Biochemist: A tryptophan sits on one of the strands of our target, a PilZ domain-containing protein from Sphingomonas, and a 63-residue minibinder is modelled against it.

The target sequence is: MNTHRGPVADAGKDRLDRRYSNRTAMSLPAVLITSLADEHPAIIQNVSTLGFKLRSEYRVTVGRFLSLNIPGLTAYSGWVAWSYLDQFGLDVANAIPEPVIEHIIAMALQASEGVHHEVKRRNLGI

The starting binder is: DPRERRMLRIMRRAAEAGIRYLRAGDLRAALISLLDLGPFLVAYRGFRRRERRERRRRGLPPQ

How do the two meet?

Structural biologist: Every structure and binding effect here is inferred by computation, not measured. That tryptophan is target Trp79, and it meets Met7 and Ile10 from the binder's first helix and Phe40 and Ala43 from its second. The second helix also covers target Ser35, Leu36, Arg64 and Phe65. Binder Arg6 and Arg28 form salt bridges with target Asp91 and Asp38, respectively.

Biochemist: Does the binder mutation Leu31Phe improve complementarity at the interface?

Structural biologist: No, predicted binding is about unchanged, so the starting design remains the running best. Leu31, on the second helix, rests against Leu36 in a target loop, whereas the phenylalanine finds no lasting partner. That suggests this hydrophobic contact contributes little by itself.

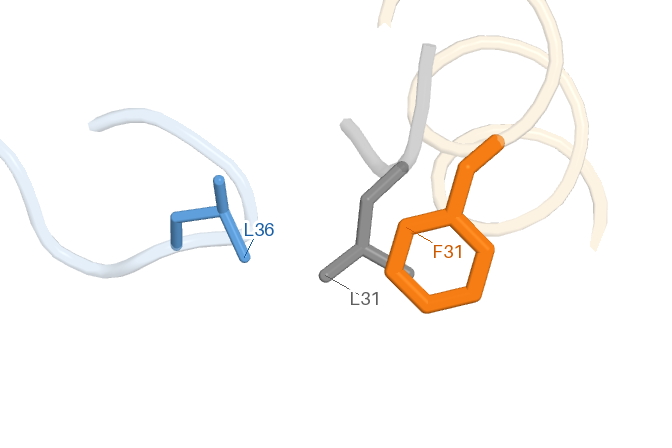
Leu31Phe beside target Leu36, with the old side chain in gray, the new one in orange and the target in blue. Each close-up shows one of several predicted models, with close polar atoms joined by dashes; the discussion ignores those that don't recur across predictions.

Biochemist: Is the Arg13Glu/Asp36Gly mutant a stronger or weaker binder than the running best?

Structural biologist: Weaker, by prediction. Arg13, on the first helix, lies against target Val62. Asp36, on the second, forms a salt bridge with target Arg64 and hydrogen bonds with target Ser35 and the Phe65 backbone. Glycine has no side chain to do that work, a plausible cause, but the mutant cannot be placed reliably and neither mutation is isolated.

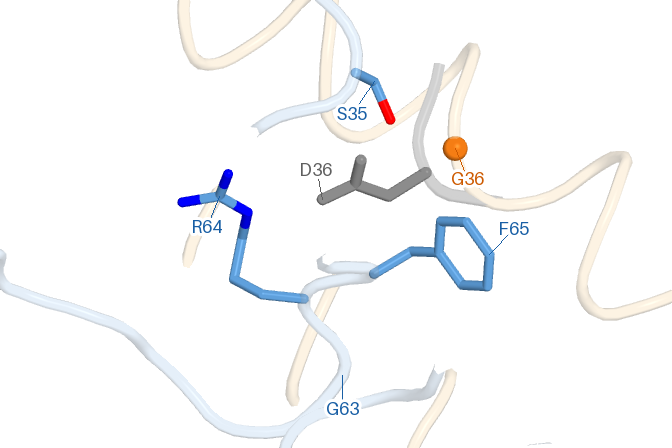
Asp36Gly, overlaid on the earlier design's pose, with target Ser35, Gly63, Arg64 and Phe65.

Biochemist: In deciding what to keep, should we expect Arg13Ile/Ala14Ile/Phe40Met/Ala43Tyr to bind worse than the running best?

Structural biologist: Yes, it is expected to bind worse. Arg13 and Ala14 originally touch target Val62 and Gly63, while Phe40 and Ala43 meet target Trp79. Replacing both alanines with bulky residues may crowd the interface, though with no dependable model of this complex, the blame cannot be divided.

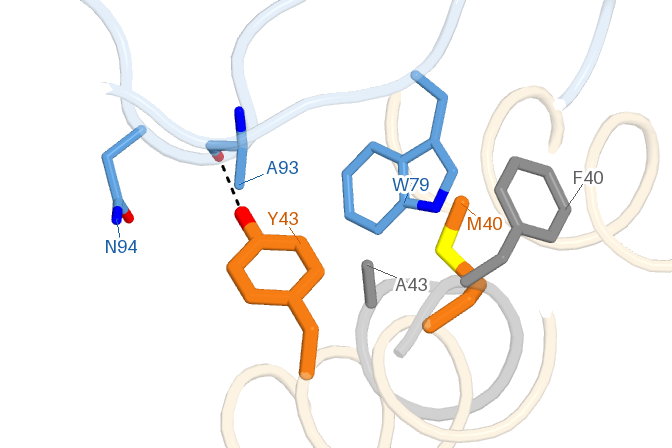
Ala43Tyr and Phe40Met with target Trp79, Ala93 and Asn94.

Biochemist: Is Leu35Val/Asp36Lys worse at binding than the running best?

Structural biologist: Yes, it is computed to be worse. Leu35, on the second helix, covers target Ser35 and Leu36, and valine has less reach and suits a helix less well. Lysine brings a positive charge where Asp36 pairs with target Arg64. Either could hurt, but the new contacts are uncertain.

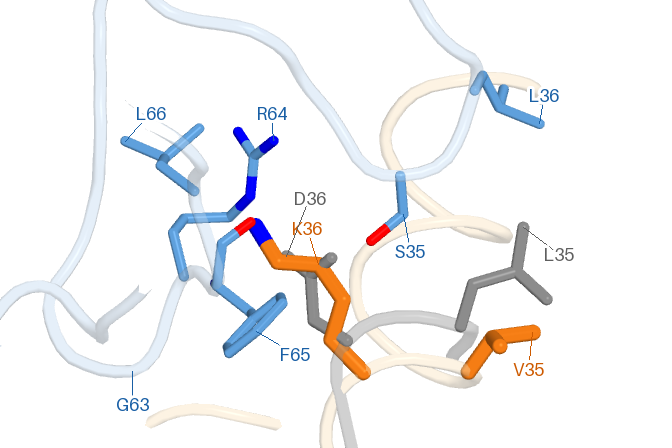
Asp36Lys and Leu35Val, overlaid on the earlier design's pose, with target Ser35, Leu36, Gly63, Arg64, Phe65 and Leu66.

Biochemist: Does Leu31Trp/Leu35Thr make the surfaces more complementary?

Structural biologist: No, modelled binding worsens. Both leucines lean on target Leu36, and once they are replaced the binder has no clear placement. Since position 31 tolerates phenylalanine, I might suspect the small, polar threonine, but tryptophan is larger still and could share the blame.

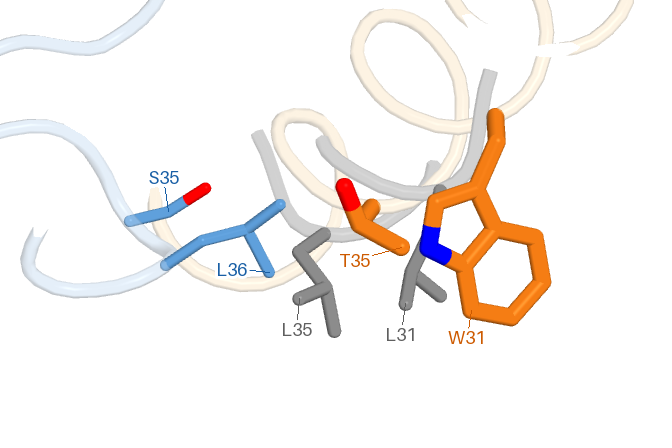
Leu35Thr and Leu31Trp with target Ser35 and Leu36.

Biochemist: Is Ala14Leu stronger or weaker than the running best?

Structural biologist: It is predicted to be weaker. The methyl group of Ala14 sits against target Gly63, which has no side chain and lets a helix come close. Leucine probably needs more room than that allows, although its own position is too uncertain to show a clash.

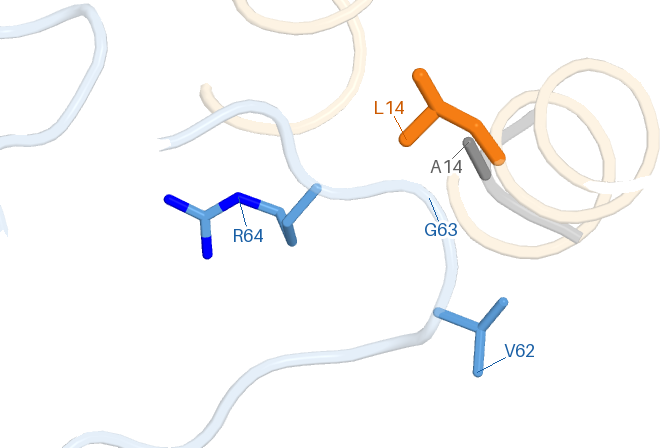
Ala14Leu with target Val62, Gly63 and Arg64.

Biochemist: Should Asp36Asn bind worse than the running best?

Structural biologist: Yes, the prediction is worse, with no well-defined complex. Asparagine is about the size of aspartate and can still hydrogen-bond, but it cannot form the salt bridge with target Arg64. It also swaps an acceptor oxygen for a donor group near target Ser35 and the Phe65 backbone. I infer that the carboxylate itself matters.

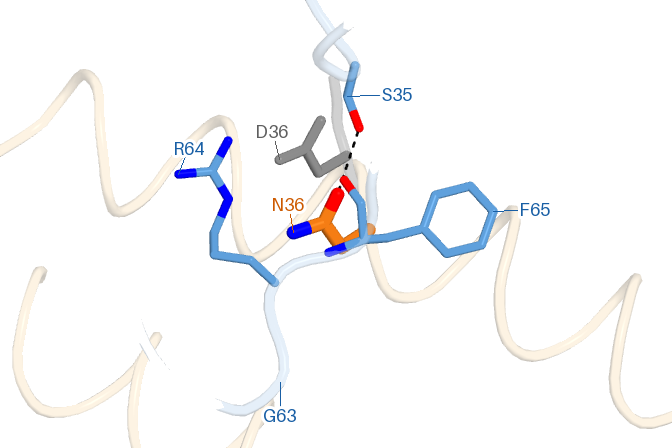
Asp36Asn with target Ser35, Gly63, Arg64 and Phe65.

Biochemist: Is Arg3Trp a worse binder than the running best?

Structural biologist: Yes, its computed binding is worse. Arg3, early in the first helix, has no persistent partner on the target, and the mutant gives no trustworthy arrangement to inspect. The contacts do not explain this result.

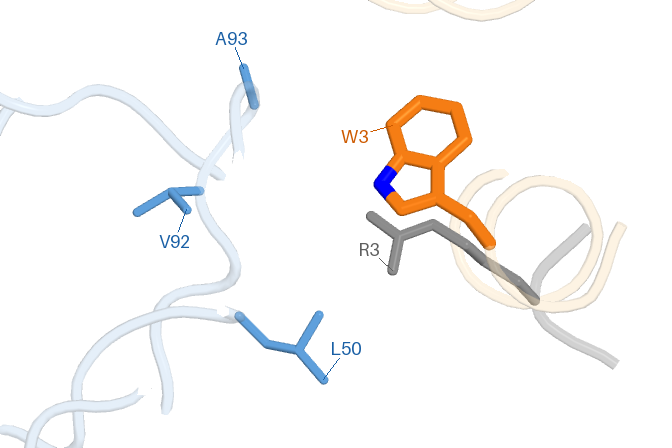
Arg3Trp with target Leu50, Val92 and Ala93.

Biochemist: Does Arg13Glu/Asp36Glu improve the fit to the target?

Structural biologist: No, predicted binding worsens, and the binder's placement is doubtful. Glutamate keeps the charge of Asp36, but its extra methylene may misalign the bonds to target Ser35, Arg64 and Phe65. The charge reversal at position 13, beside target Val62, could also be responsible.

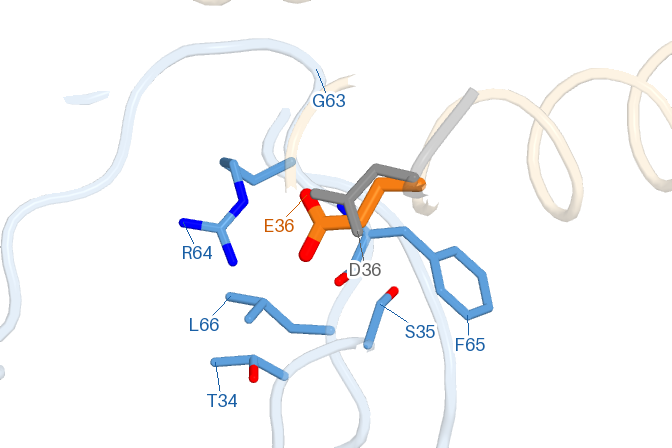
Asp36Glu, overlaid on the earlier design's pose, with target Thr34, Ser35, Gly63, Arg64, Phe65 and Leu66.

Biochemist: Is Arg13Ala a stronger or weaker binder than the running best?

Structural biologist: Stronger in the prediction, and it becomes the running best. Alanine touches target Val62 just as arginine does, so the contacts alone give no reason. Perhaps a small, helix-favoring residue suits that nonpolar neighbor better than a long, flexible, charged one.

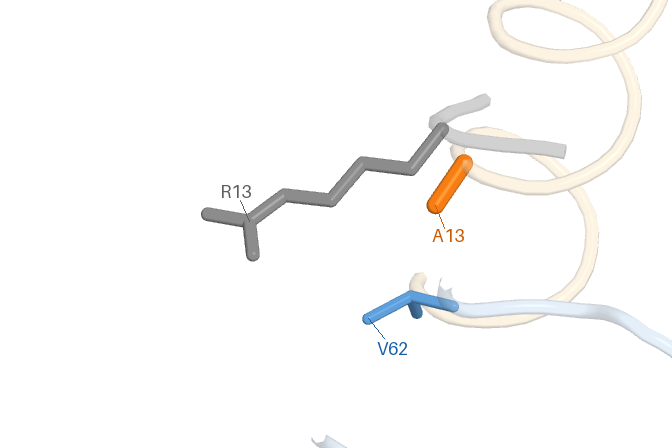
Arg13Ala with target Val62.

Biochemist: On that background, should Ala13Met/Ala29Glu/Ile32Glu/Phe40Val bind worse than the running best?

Structural biologist: Yes, it is expected to be far worse. Ala13 meets target Val62. On the second helix, Ala29 grazes target Arg64, Ile32 lies against target Leu36 and Arg64, and Phe40 meets target Trp79. Extra bulk at 13 or shorter reach at 40 might cost packing, and the neighboring glutamates might repel each other, but there is no reliable structure to settle it.

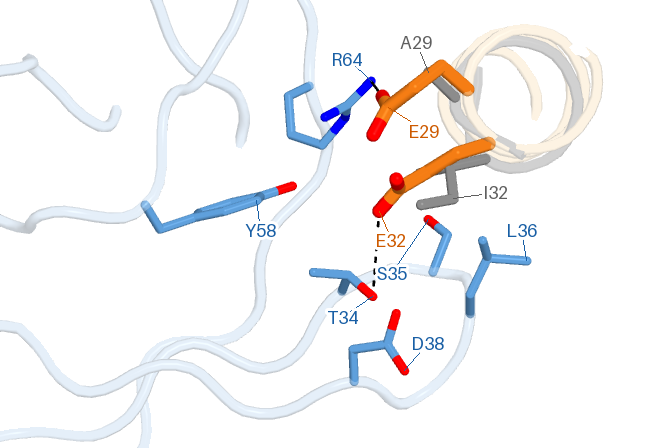
Ile32Glu and Ala29Glu with target Thr34, Ser35, Leu36, Asp38, Tyr58 and Arg64.

Biochemist: Is Leu35Phe worse at binding than the running best?

Structural biologist: Yes, far worse as modelled. Leucine fits against the target loop at Ser35 and Leu36, while the mutant finds no convincing way to sit. Both side chains are hydrophobic, so the likely problem is the size and rigidity of the ring.

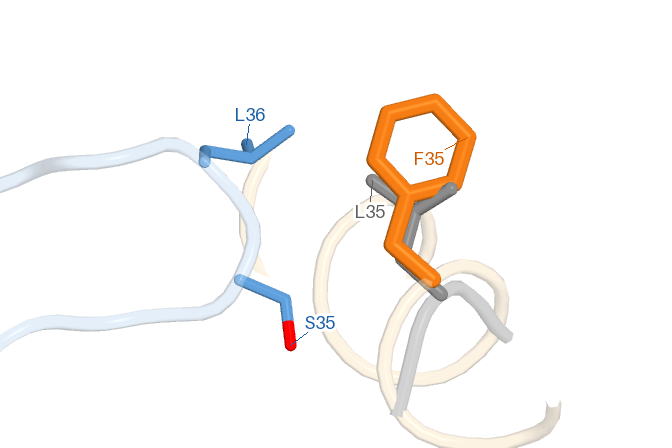
Leu35Phe with target Ser35 and Leu36.

Biochemist: Does Ile32Glu/Pro39Lys improve complementarity?

Structural biologist: Yes, predicted binding improves, and both mutations join Ala13 in the running best. Glu32 keeps the isoleucine's packing against target Leu36 and Arg64, adding a salt bridge to that arginine and a hydrogen bond to target Thr34. Lys39 retains the proline's contact with target Phe65 and hydrogen-bonds to target Ser35, although binder Leu35 loses touch with target Leu36. Removing a proline may also steady the second helix. Neither mutation earns sole credit, especially as Ile32Glu also appears in a mutant that fares far worse.

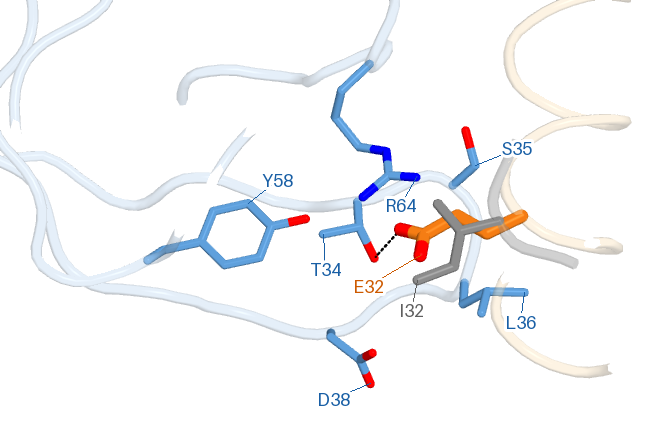
Ile32Glu with target Thr34, Ser35, Leu36, Asp38, Tyr58 and Arg64.

Biochemist: Is Ala43Gly/Arg50Leu stronger or weaker than the running best?

Structural biologist: Far weaker, by computation, so it is set aside. Ala43 touches target Trp79, and Arg50, further along the second helix, just brushes target Ala93 and Asn94. Neither replacement holds a contact. Glycine removes a methyl group from beside the indole ring and tends to loosen helices, which could explain the loss, though the leucine may contribute.

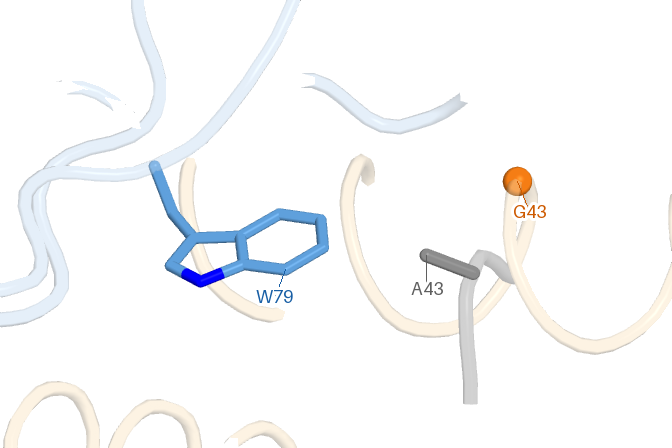
Ala43Gly with target Trp79.

Biochemist: Should we expect Phe40Leu to bind worse than the running best?

Structural biologist: No, it is expected to bind better, and it is carried forward. Phenylalanine contacts only target Trp79, whereas leucine also reaches target Gly63 and Phe65. Its branched end seems to settle among them better than a flat ring. Methionine and valine appear here only within losing combinations, so their own effects are unknown.

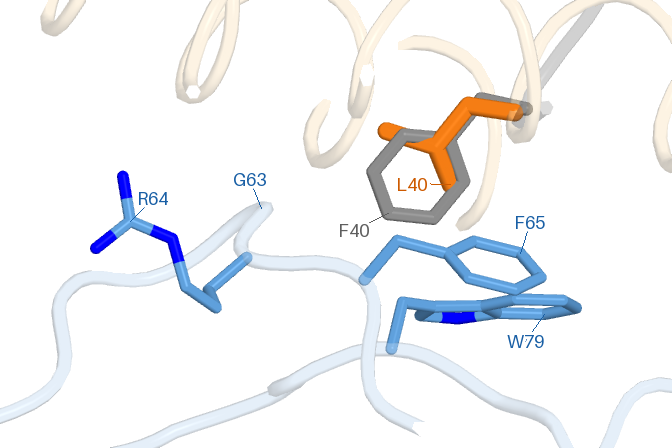
Phe40Leu with target Gly63, Arg64, Phe65 and Trp79.

Biochemist: Is Arg3Tyr/Ile10Ala/Ala43Val/Arg50Glu worse at binding than the running best?

Structural biologist: No, it is predicted to be better and becomes the running best. Unlike the unengaged arginine, Tyr3 lies against target Trp79 and hydrogen-bonds to the backbone of target Val92. Tryptophan fares worse at position 3, so an aromatic ring alone is probably insufficient. Ala10 keeps the contact with target Trp79 but gives up target Ala81. Val43 also stays on Trp79 and adds target Phe65 and Ala93, while Glu50 loses the arginine's faint contacts. The binder shifts, and its Arg9 now meets target Val62 and hydrogen-bonds to the backbone of target Ala81. The smaller residue at 10 may permit that shift, but the gain belongs to the mutations as a set.

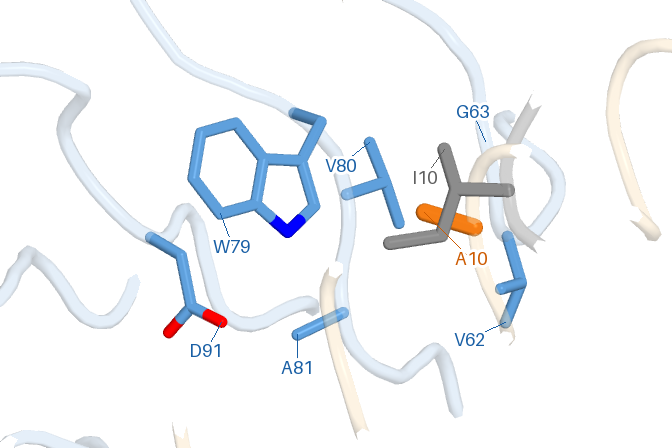
Ile10Ala with target Val62, Gly63, Trp79, Val80, Ala81 and Asp91.

Biochemist: Which design is best overall?

Structural biologist: That one, predicted to bind far better than the start, with a confidently modelled interface. It carries Arg3Tyr/Ile10Ala/Arg13Ala/Ile32Glu/Pro39Lys/Phe40Leu/Ala43Val/Arg50Glu.

Its sequence is: DPYERRMLRAMRAAAEAGIRYLRAGDLRAALESLLDLGKLLVVYRGFRREERRERRRRGLPPQ

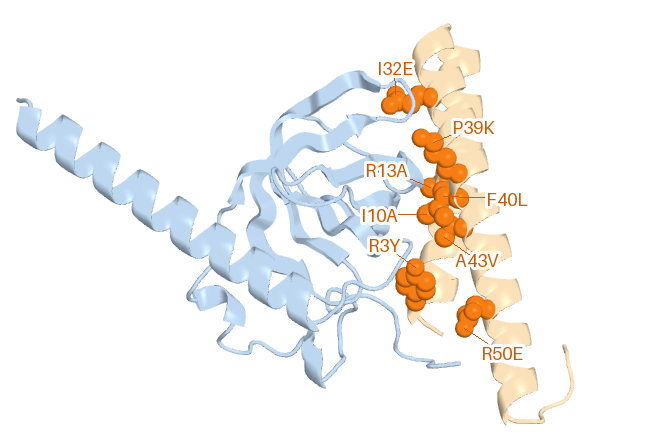
The whole final complex, with the target in pale blue, the binder in pale orange and side chains that differ from the start as orange spheres.

Biochemist: So what does this target want from a binder?

Structural biologist: The predictions favor closely fitted, mostly nonpolar packing around target Trp79, supplied by binder Tyr3, Met7, Ala10, Leu40 and Val43, with the last two also covering target Phe65. Opposite target Val62 and Gly63, they favor small side chains, with alanine at binder positions 13 and 14.

Around target Ser35 and Arg64, they favor charged partners. The case is clearest for binder Asp36, while Glu32 and Lys39 are supported as a pair. Leucine remains the preferred residue at 35. Binder Arg6 and Arg28 keep their salt bridges to target Asp91 and Asp38, though no mutant tests them.

The predictions argue against removing the charge at binder position 36, enlarging Ala14, or placing phenylalanine at 35 or tryptophan at 3. Less certainly, because other mutations accompany them, glycine and tyrosine at 43 are also best avoided.